# Fitting a helical minibinder to an alpha/beta hydrolase

A protein surface that mixes greasy side chains, charged groups and glycine-rich loops poses a chemical problem. Covering it displaces water, which is favorable at nonpolar patches but costly wherever a polar group is left without a partner. Our target, an alpha/beta hydrolase family protein from Actinomycetes, presents such a surface to a 64-residue minibinder with two helices.

Target sequence: MADAVVIPGGAFGPAAGLLMYVSLVAERRGVTIHRHSWSQDRPNPFEPAVEGWVRGELTPLLDEVGGTPLLIGKSYGTNAALLAAERCLPAVWLTPLLTAPWVVAALGGATAPFLLVGGTADNLWDGKAARRLSPYVLEVDGANHGMVTPGPLTDSIAVLGQMVVAMEEFLDAIG

Starting binder: ATEEEIAALTALIENFIEDMAEFRQAVEASGGDLSKNPEYYRAKLENLKNQGEVLVEAAKELLK

Folding the sequences together gives this model.
């Protein structure tokens, strides 16, 4: 795979936070990184209509990139799961919205492989659903929606390391 | 505090800010009517509270 499209969760662009660590793994393997930033007119993230809006946002970039890019999304960005399934694109979903039935349905319909990363302290994560949906799952005990655990910072740094390892193993498996 | 610890904490804080902005935008998009999807808003608020508390504790380790 030659290209990846990085899809943010919140107001920051796709280069910040957790997306940085995962994107860097792909970039160091020679993958060209394309970053999307949401427009100001973003709809409610927890409604099924959001999938159509996300399709409209990402389609121009995906058409320009072409081929079969890897999608790398976080939180709100996991509303791109239907688009990934429709285009048969591999994906990495960080802290996905697994309590949203349309996200789960989209992931269930995907034929390309995808990695799910989440923590047991994230109220939007569903570990049983994740394991049914993909053979590629990193579930971290005690990690929240930011993939931060209680206790010393070094424990949360270790979680970032686990995410890097999971991403490297995933890219090896699908490459 | 090592450069690695500072960089990691910075990335985790940036993610928290992103998650806060996501919630703010969801509230704005709802027109202030959070009752339409109460489980989502409740879960997101609880997530944000936990994320903030854990980040404060992690940051305190760097102040000693």
């Amino acid at each position: 795979m030659a290209d990846a499209v990085v899809i943010p969760g919140g107001a920051f662009g796709p280069a910040a936070g957790l997306l940085m660590y995962v994107s860097l793994v792909a970039e160091r393997r020679g993958v060209t990184i394309h970053r999307h930033s949401w427009s100001q007119d973003r709809p409610n993230p927890f409604e099924p209509a959001v999938e159509g809006w996300v399709r409209g946002e990402l389609t121009p970039l995906l058409d320009e990139v072409g081929g079969t890019p890897l999608l790398i999304g976080k939180s709100y960005g996991t509303n791109a799961a239907l688009l990934a399934a429709e285009r048969c694109l591999p994906a990495v979903w960080l802290t996905p919205l697994l309590t949203a039935p349309w996200v789960v349905a989209a992931l269930g319909g995907a034929t390309a492989p995808f990695l799910l990363v989440g923590g047991t302290a994230d109220n939007l994560w569903d570990g049983k659903a994740a394991r049914r949906l993909s053979p590629y799952v990193l579930e971290v005990d005690g990690a929240n929606h930011g993939m931060v655990t209680p206790g010393p910072l070094t424990d949360s740094i270790a979680v970032l390391g686990q995410m890097v390892v999971a991403m490297e193993e995933f890219l090896d498996a699908i490459g | 505090a090592t450069e690695e610890e500072i960089a990691a904490l910075t990335a985790l804080i940036e993610n928290f800010i992103e998650d806060m902005a996501e919630f703010r935008q969801a509230v704005e998009a709802s027109g202030g009517d959070l009752s339409k999807n109460p489980e989502y808003y409740r879960a997101k608020l609880e997530n944000l509270k936990n994320q903030g508390e854990v980040l404060v504790e992690a940051a305190k380790e760097l102040l000693k």

The complexes described here are computer models, and every outcome is a prediction drawn from them, with nothing measured. Each round alters the working design, meaning the best so far, and is judged against it.

## Round 1: N15I

Does N15I strengthen, weaken or preserve predicted binding? It weakens it greatly. In the binder's first helix, N15 touches target L18 and hydrogen-bonds to target K74. Isoleucine cannot make that bond, and its branched shape may fit poorly. The variant has no reliable bound arrangement, so N15 stays.

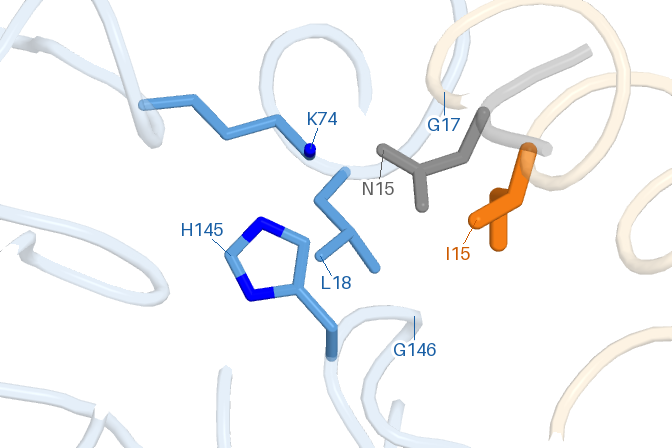
N15I, with the old side chain gray, the new one orange and target residues, including L18 and K74, blue. Only one of the repeated predictions is pictured each time, with dashes for its possible hydrogen bonds; a bond that most other predictions lack is treated as absent in the text.

## Round 2: A11Q

With A11Q, does the modeled binder become less sticky? No, it is about equally sticky. Binder A11, in the first helix, lies against target G17 and Y21, while the longer glutamine meets M20 and Y21. The trade appears even, and alanine remains.

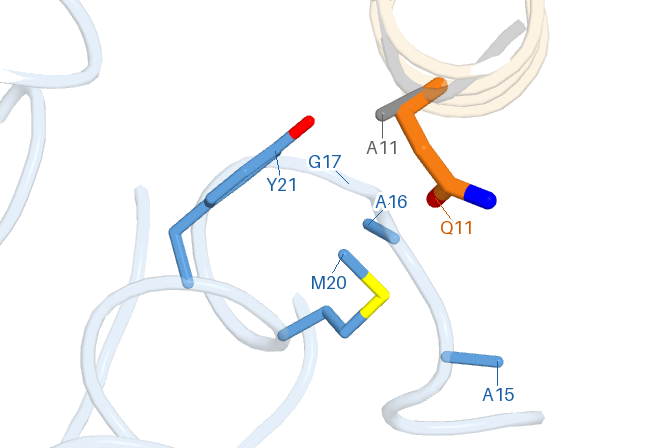
A11Q beside target G17, M20 and Y21.

## Round 3: E18D

Is E18D expected to enhance or reduce affinity? It is expected to enhance it. On the first helix, binder E18 hydrogen-bonds to the backbone of target G9 and G10. Aspartate, one carbon shorter, bonds to the backbone of target G10 and A11 and adds a salt bridge to K74, which may explain the gain. Elsewhere, binder K44 gains a hydrogen bond to target H145, while binder A11 leaves target Y21. D18 is carried forward.

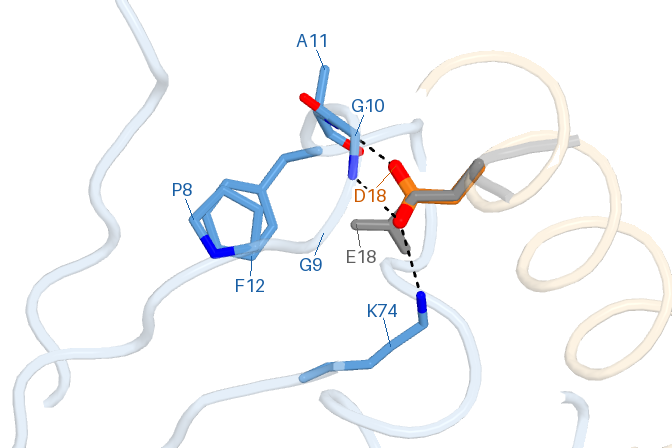
E18D with target G9, G10, A11 and K74.

## Round 4: N15W

What is your best estimate for N15W? Predicted binding is far weaker. Binder N15 rests against target L18 in the working design, but with tryptophan the binder cannot be placed with confidence. Together with isoleucine's result, this suggests a spot suited to a small polar residue. The change is dropped.

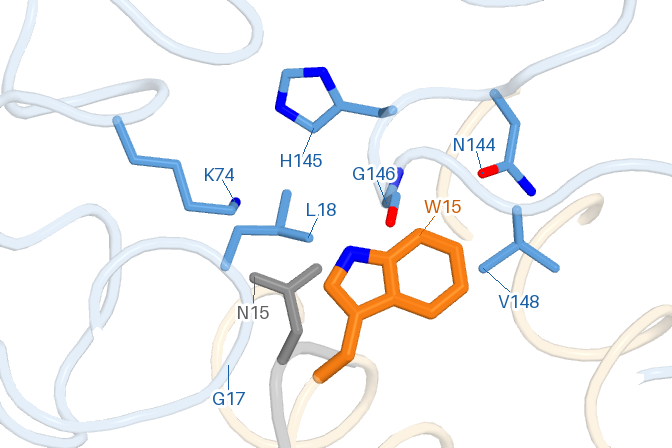
N15W among target L18, K74, H145 and V148.

## Round 5: Y40V

Does Y40V loosen the binder's predicted grip? No, it holds about as well. In the second helix, binder Y40 leans on target P45 and F46, whereas the smaller valine reaches only F46. A large ring seems dispensable here, but without a gain the working design keeps tyrosine.

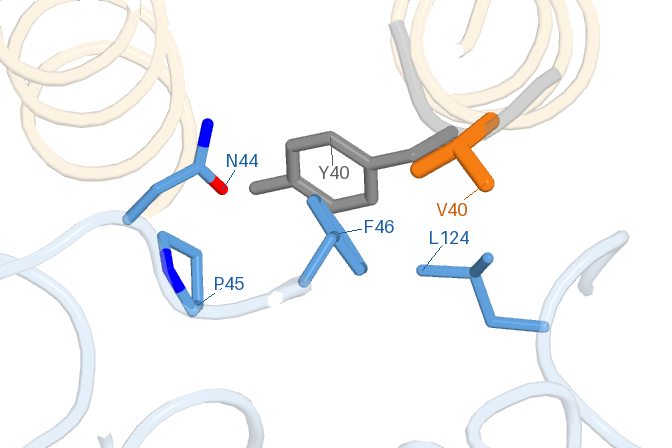
Y40V near target P45, F46 and L124.

## Round 6: D19N

Should we expect D19N to raise or lower affinity? The prediction is lower. Binder D19, in the first helix, forms a salt bridge with target K74. Asparagine has a similar shape but no charge, and makes only a hydrogen bond. A new bond from binder K44 to target S75 apparently fails to compensate, so D19 stays.

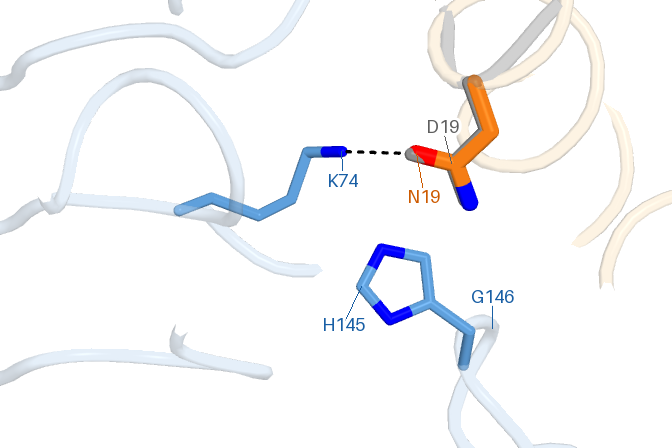
D19N beside target K74, H145 and G146.

## Round 7: L12Q and D18S

Do L12Q and D18S together strengthen, weaken or preserve binding? They weaken it greatly in the model. Binder L12, in the first helix, nestles against target V148 and L160, while polar glutamine retains only V148. Serine keeps binder D18's backbone hydrogen bonds but loses the salt bridge to target K74. Other contacts also lapse, including binder L9's with target L153. Either change could be responsible, and both are discarded.

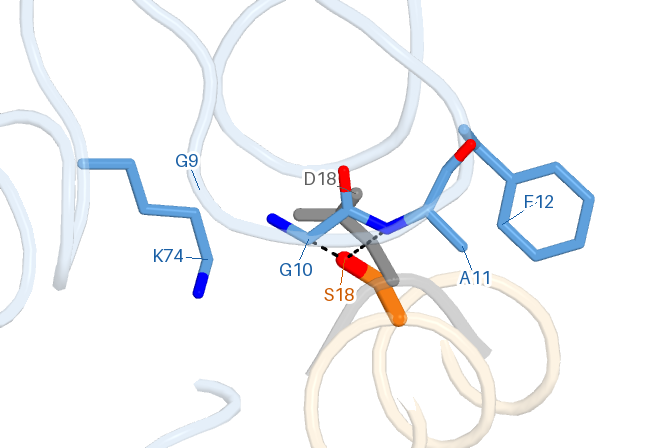
D18S with target G10, A11 and K74.

## Round 8: I17K

With I17K, does the binder become less sticky? No, it is predicted to become stickier. Neither isoleucine nor lysine keeps a lasting contact with the target from this first-helix position, so contacts do not explain the result. Lysine may simply suit a water-exposed spot better. K17 joins the working design.

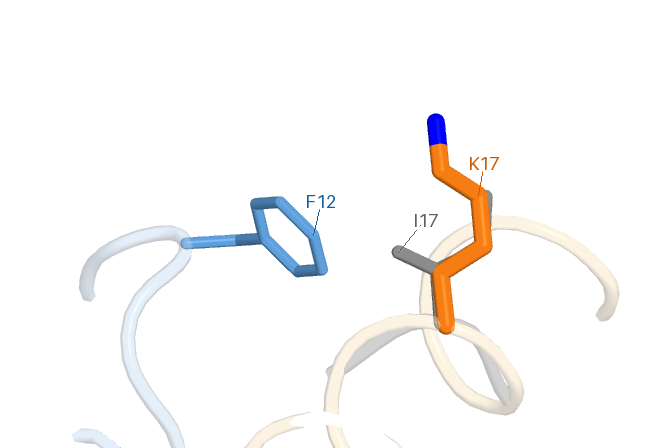
I17K near target F12.

## Round 9: D18P and Y40N

Are D18P and Y40N expected to enhance or reduce affinity? They are expected to reduce it sharply. Binder D18 had engaged target G10, A11 and K74, and binder Y40 had touched target P45 and F46. The variant gives no trustworthy placement. Proline removes a charge and tends to disrupt helices, making it a plausible cause, but the changes are not separated. Neither is kept.

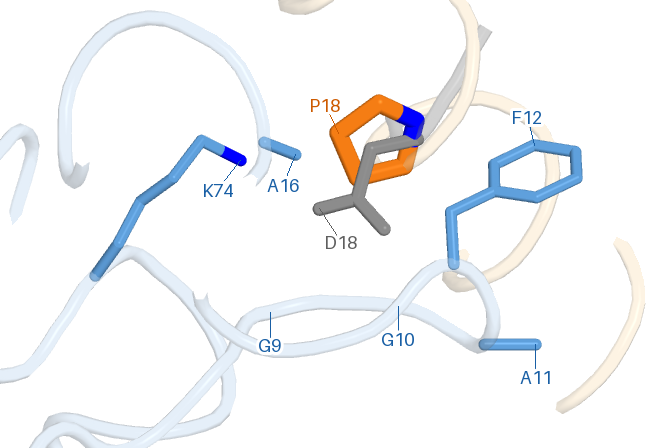
D18P, laid onto the earlier design's pose, with target G10, A11 and K74.

## Round 10: A26E and Y40H

Would you estimate that A26E with Y40H strengthens, weakens or preserves binding? The pair strengthens it, by this prediction. In the first helix, binder E26 touches target P45 as alanine did. Histidine keeps tyrosine's contact with target F46 but gives up P45, and binder N15 settles against target K74. These shifts do not reveal which change helps. Both are carried forward.

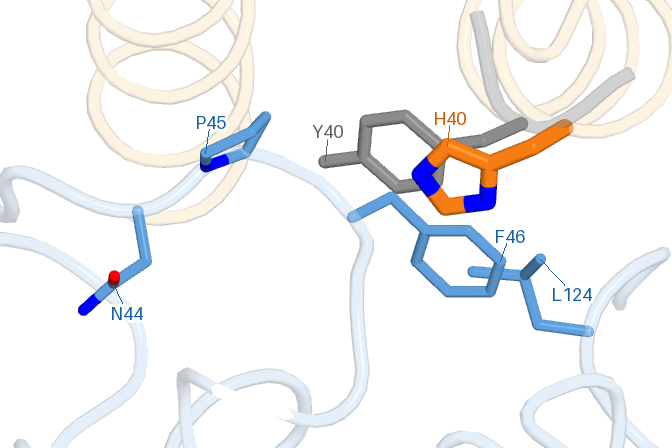
Y40H beside target P45, F46 and L124.

## Round 11: L12F and E26A

Do L12F and E26A make the binder less sticky? Yes, in the model they do. Phenylalanine keeps leucine's contacts with target V148 and L160 and adds L18, L153 and S156, while alanine still touches target P45. Elsewhere, contacts around target F46 rearrange, and binder L9 and N15 lose their snug fit against target L153 and K74, respectively. A wider reach guarantees no gain, although this round cannot assign blame. Both changes are dropped.

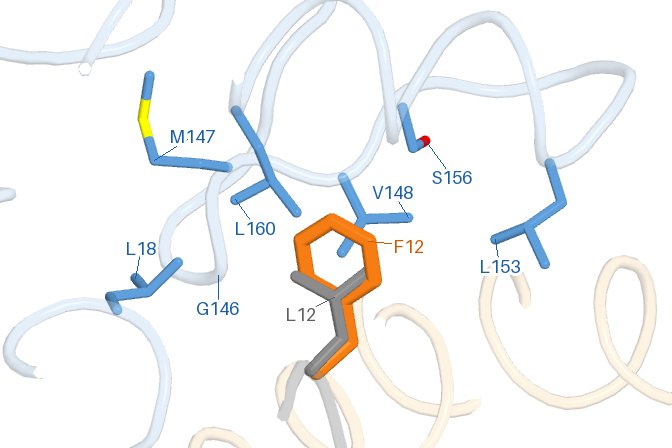
L12F among target L18, V148, L153, S156 and L160.

## Round 12: H40Y

Is H40Y expected to enhance or reduce affinity? It is expected to do neither. Tyrosine keeps histidine's contact with target F46 and adds L124. Meanwhile, binder Q25 switches from target R42 to N44, and binder E26 from target P45 to Y76. The even result hints that histidine was not the main source of round 10's gain. H40 remains.

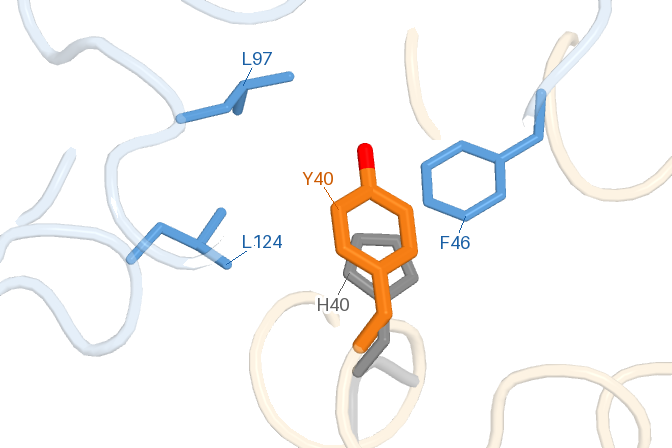
H40Y with target F46, L97 and L124.

## Round 13: D19Y

Does D19Y strengthen, weaken or preserve computed binding? It weakens it severely. Tyrosine puts a bulky, neutral ring where binder D19 paired with target K74, and no dependable complex emerges. As with asparagine, the missing charge probably matters, and crowding may add to the cost. D19 is retained.

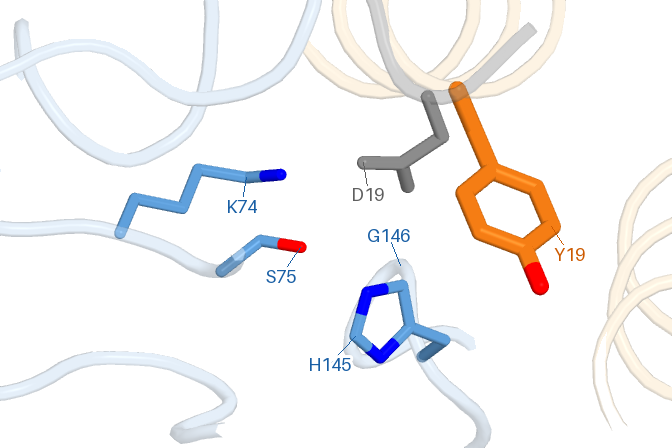
D19Y near target K74, S75 and H145.

## Round 14: H40Y and K44M

With H40Y and K44M, does the binder become less sticky? Yes, that is the prediction. Tyrosine again adds target L124 to its F46 contact, and methionine, in the second helix, touches L124 as binder K44 did. Since H40Y alone made little difference, K44M is the likely cause. The contacts do not show why, though lysine's charged tip may be useful. Neither change is adopted.

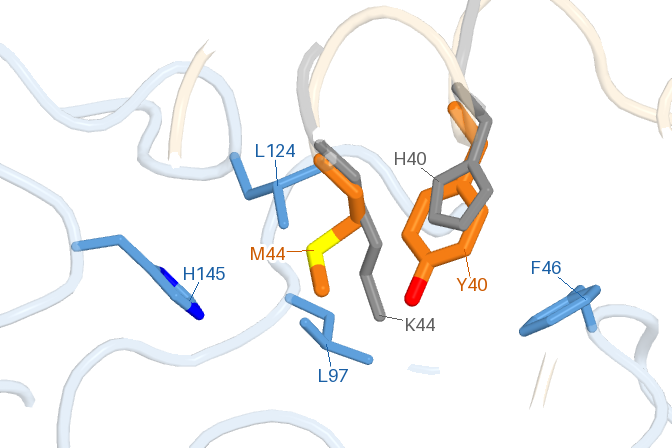
H40Y and K44M with target F46, L124 and H145.

## Round 15: D18E

Should D18E raise or lower expected affinity? It leaves it about the same. Glutamate gives up binder D18's bonds to target G10 and K74 and instead hydrogen-bonds to the backbone of target G13. Binder E14 also meets that glycine, while binder N15 eases away from target K74. Aspartate's advantage in round 3 thus seems to depend on the surrounding sequence. D18 stays.

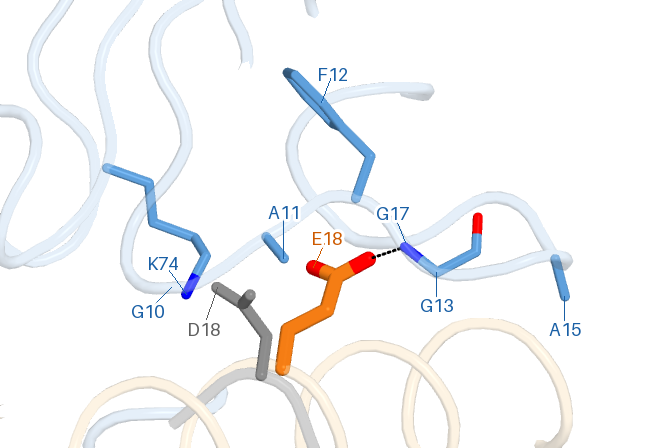
D18E beside target G10, G13 and K74.

## Round 16: E26A

Does E26A alone strengthen, weaken or preserve binding? It weakens it, by this prediction. Both residues touch target P45, so the local contact offers no explanation. Farther away, binder N15 and E22 lose close contact with target K74 and G9, respectively, while new links include a salt bridge from binder K36 to target E47. The result supports a role for glutamate in round 10 and leaves L12F's own effect unresolved. E26 is kept.

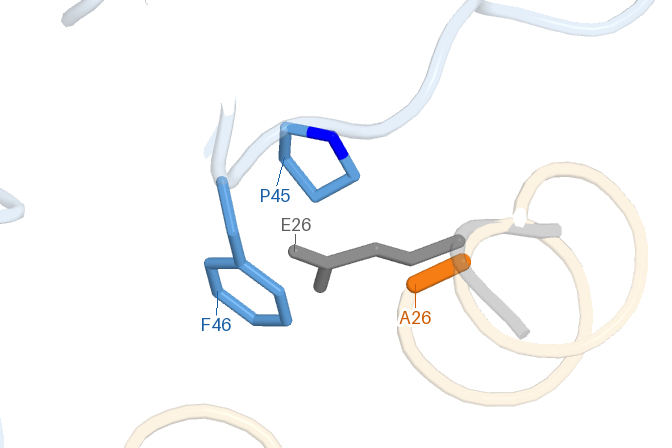
E26A with target P45 and F46.

## The resulting design: I17K, E18D, A26E and Y40H

The best design overall comes from round 10. It is predicted to bind far better than the starting binder, and its interface is modeled with confidence.

Final binder: ATEEEIAALTALIENFKDDMAEFRQEVEASGGDLSKNPEHYRAKLENLKNQGEVLVEAAKELLK

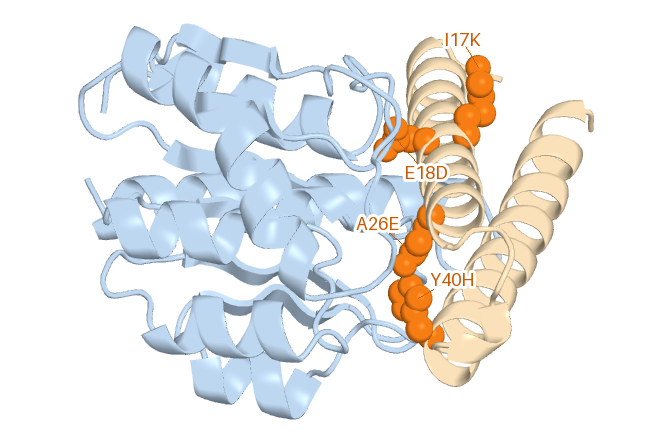
The whole final complex, with the target pale blue, the binder pale orange and side chains that differ from the start as orange spheres.

## What this target wants

The predictions favor a compact polar cluster facing target K74, with asparagine at binder position 15, aspartate at 19 and an acid at 18 that can also bond to the glycine-rich loop's backbone. They also prefer lysine to isoleucine at 17, glutamate to alanine at 26 and probably lysine to methionine at 44, for reasons the contacts leave unclear.

Nonpolar binder residues L9, L12, V54, L55 and L62 cover the target patch around V148, L153 and L160. Binder E22 hydrogen-bonds to target S75 and Y76, and binder N47 to target D122 and N123. These positions appear to support the interface, though none is tested alone. Binder position 11 tolerates glutamine, and position 40 accepts tyrosine, histidine or valine, all of which reach target F46.

The predictions argue against large or greasy residues at binder position 15 and against removing the charge at 19. Serine or proline at 18 and glutamine at 12 also warrant caution, although that evidence comes only from paired changes.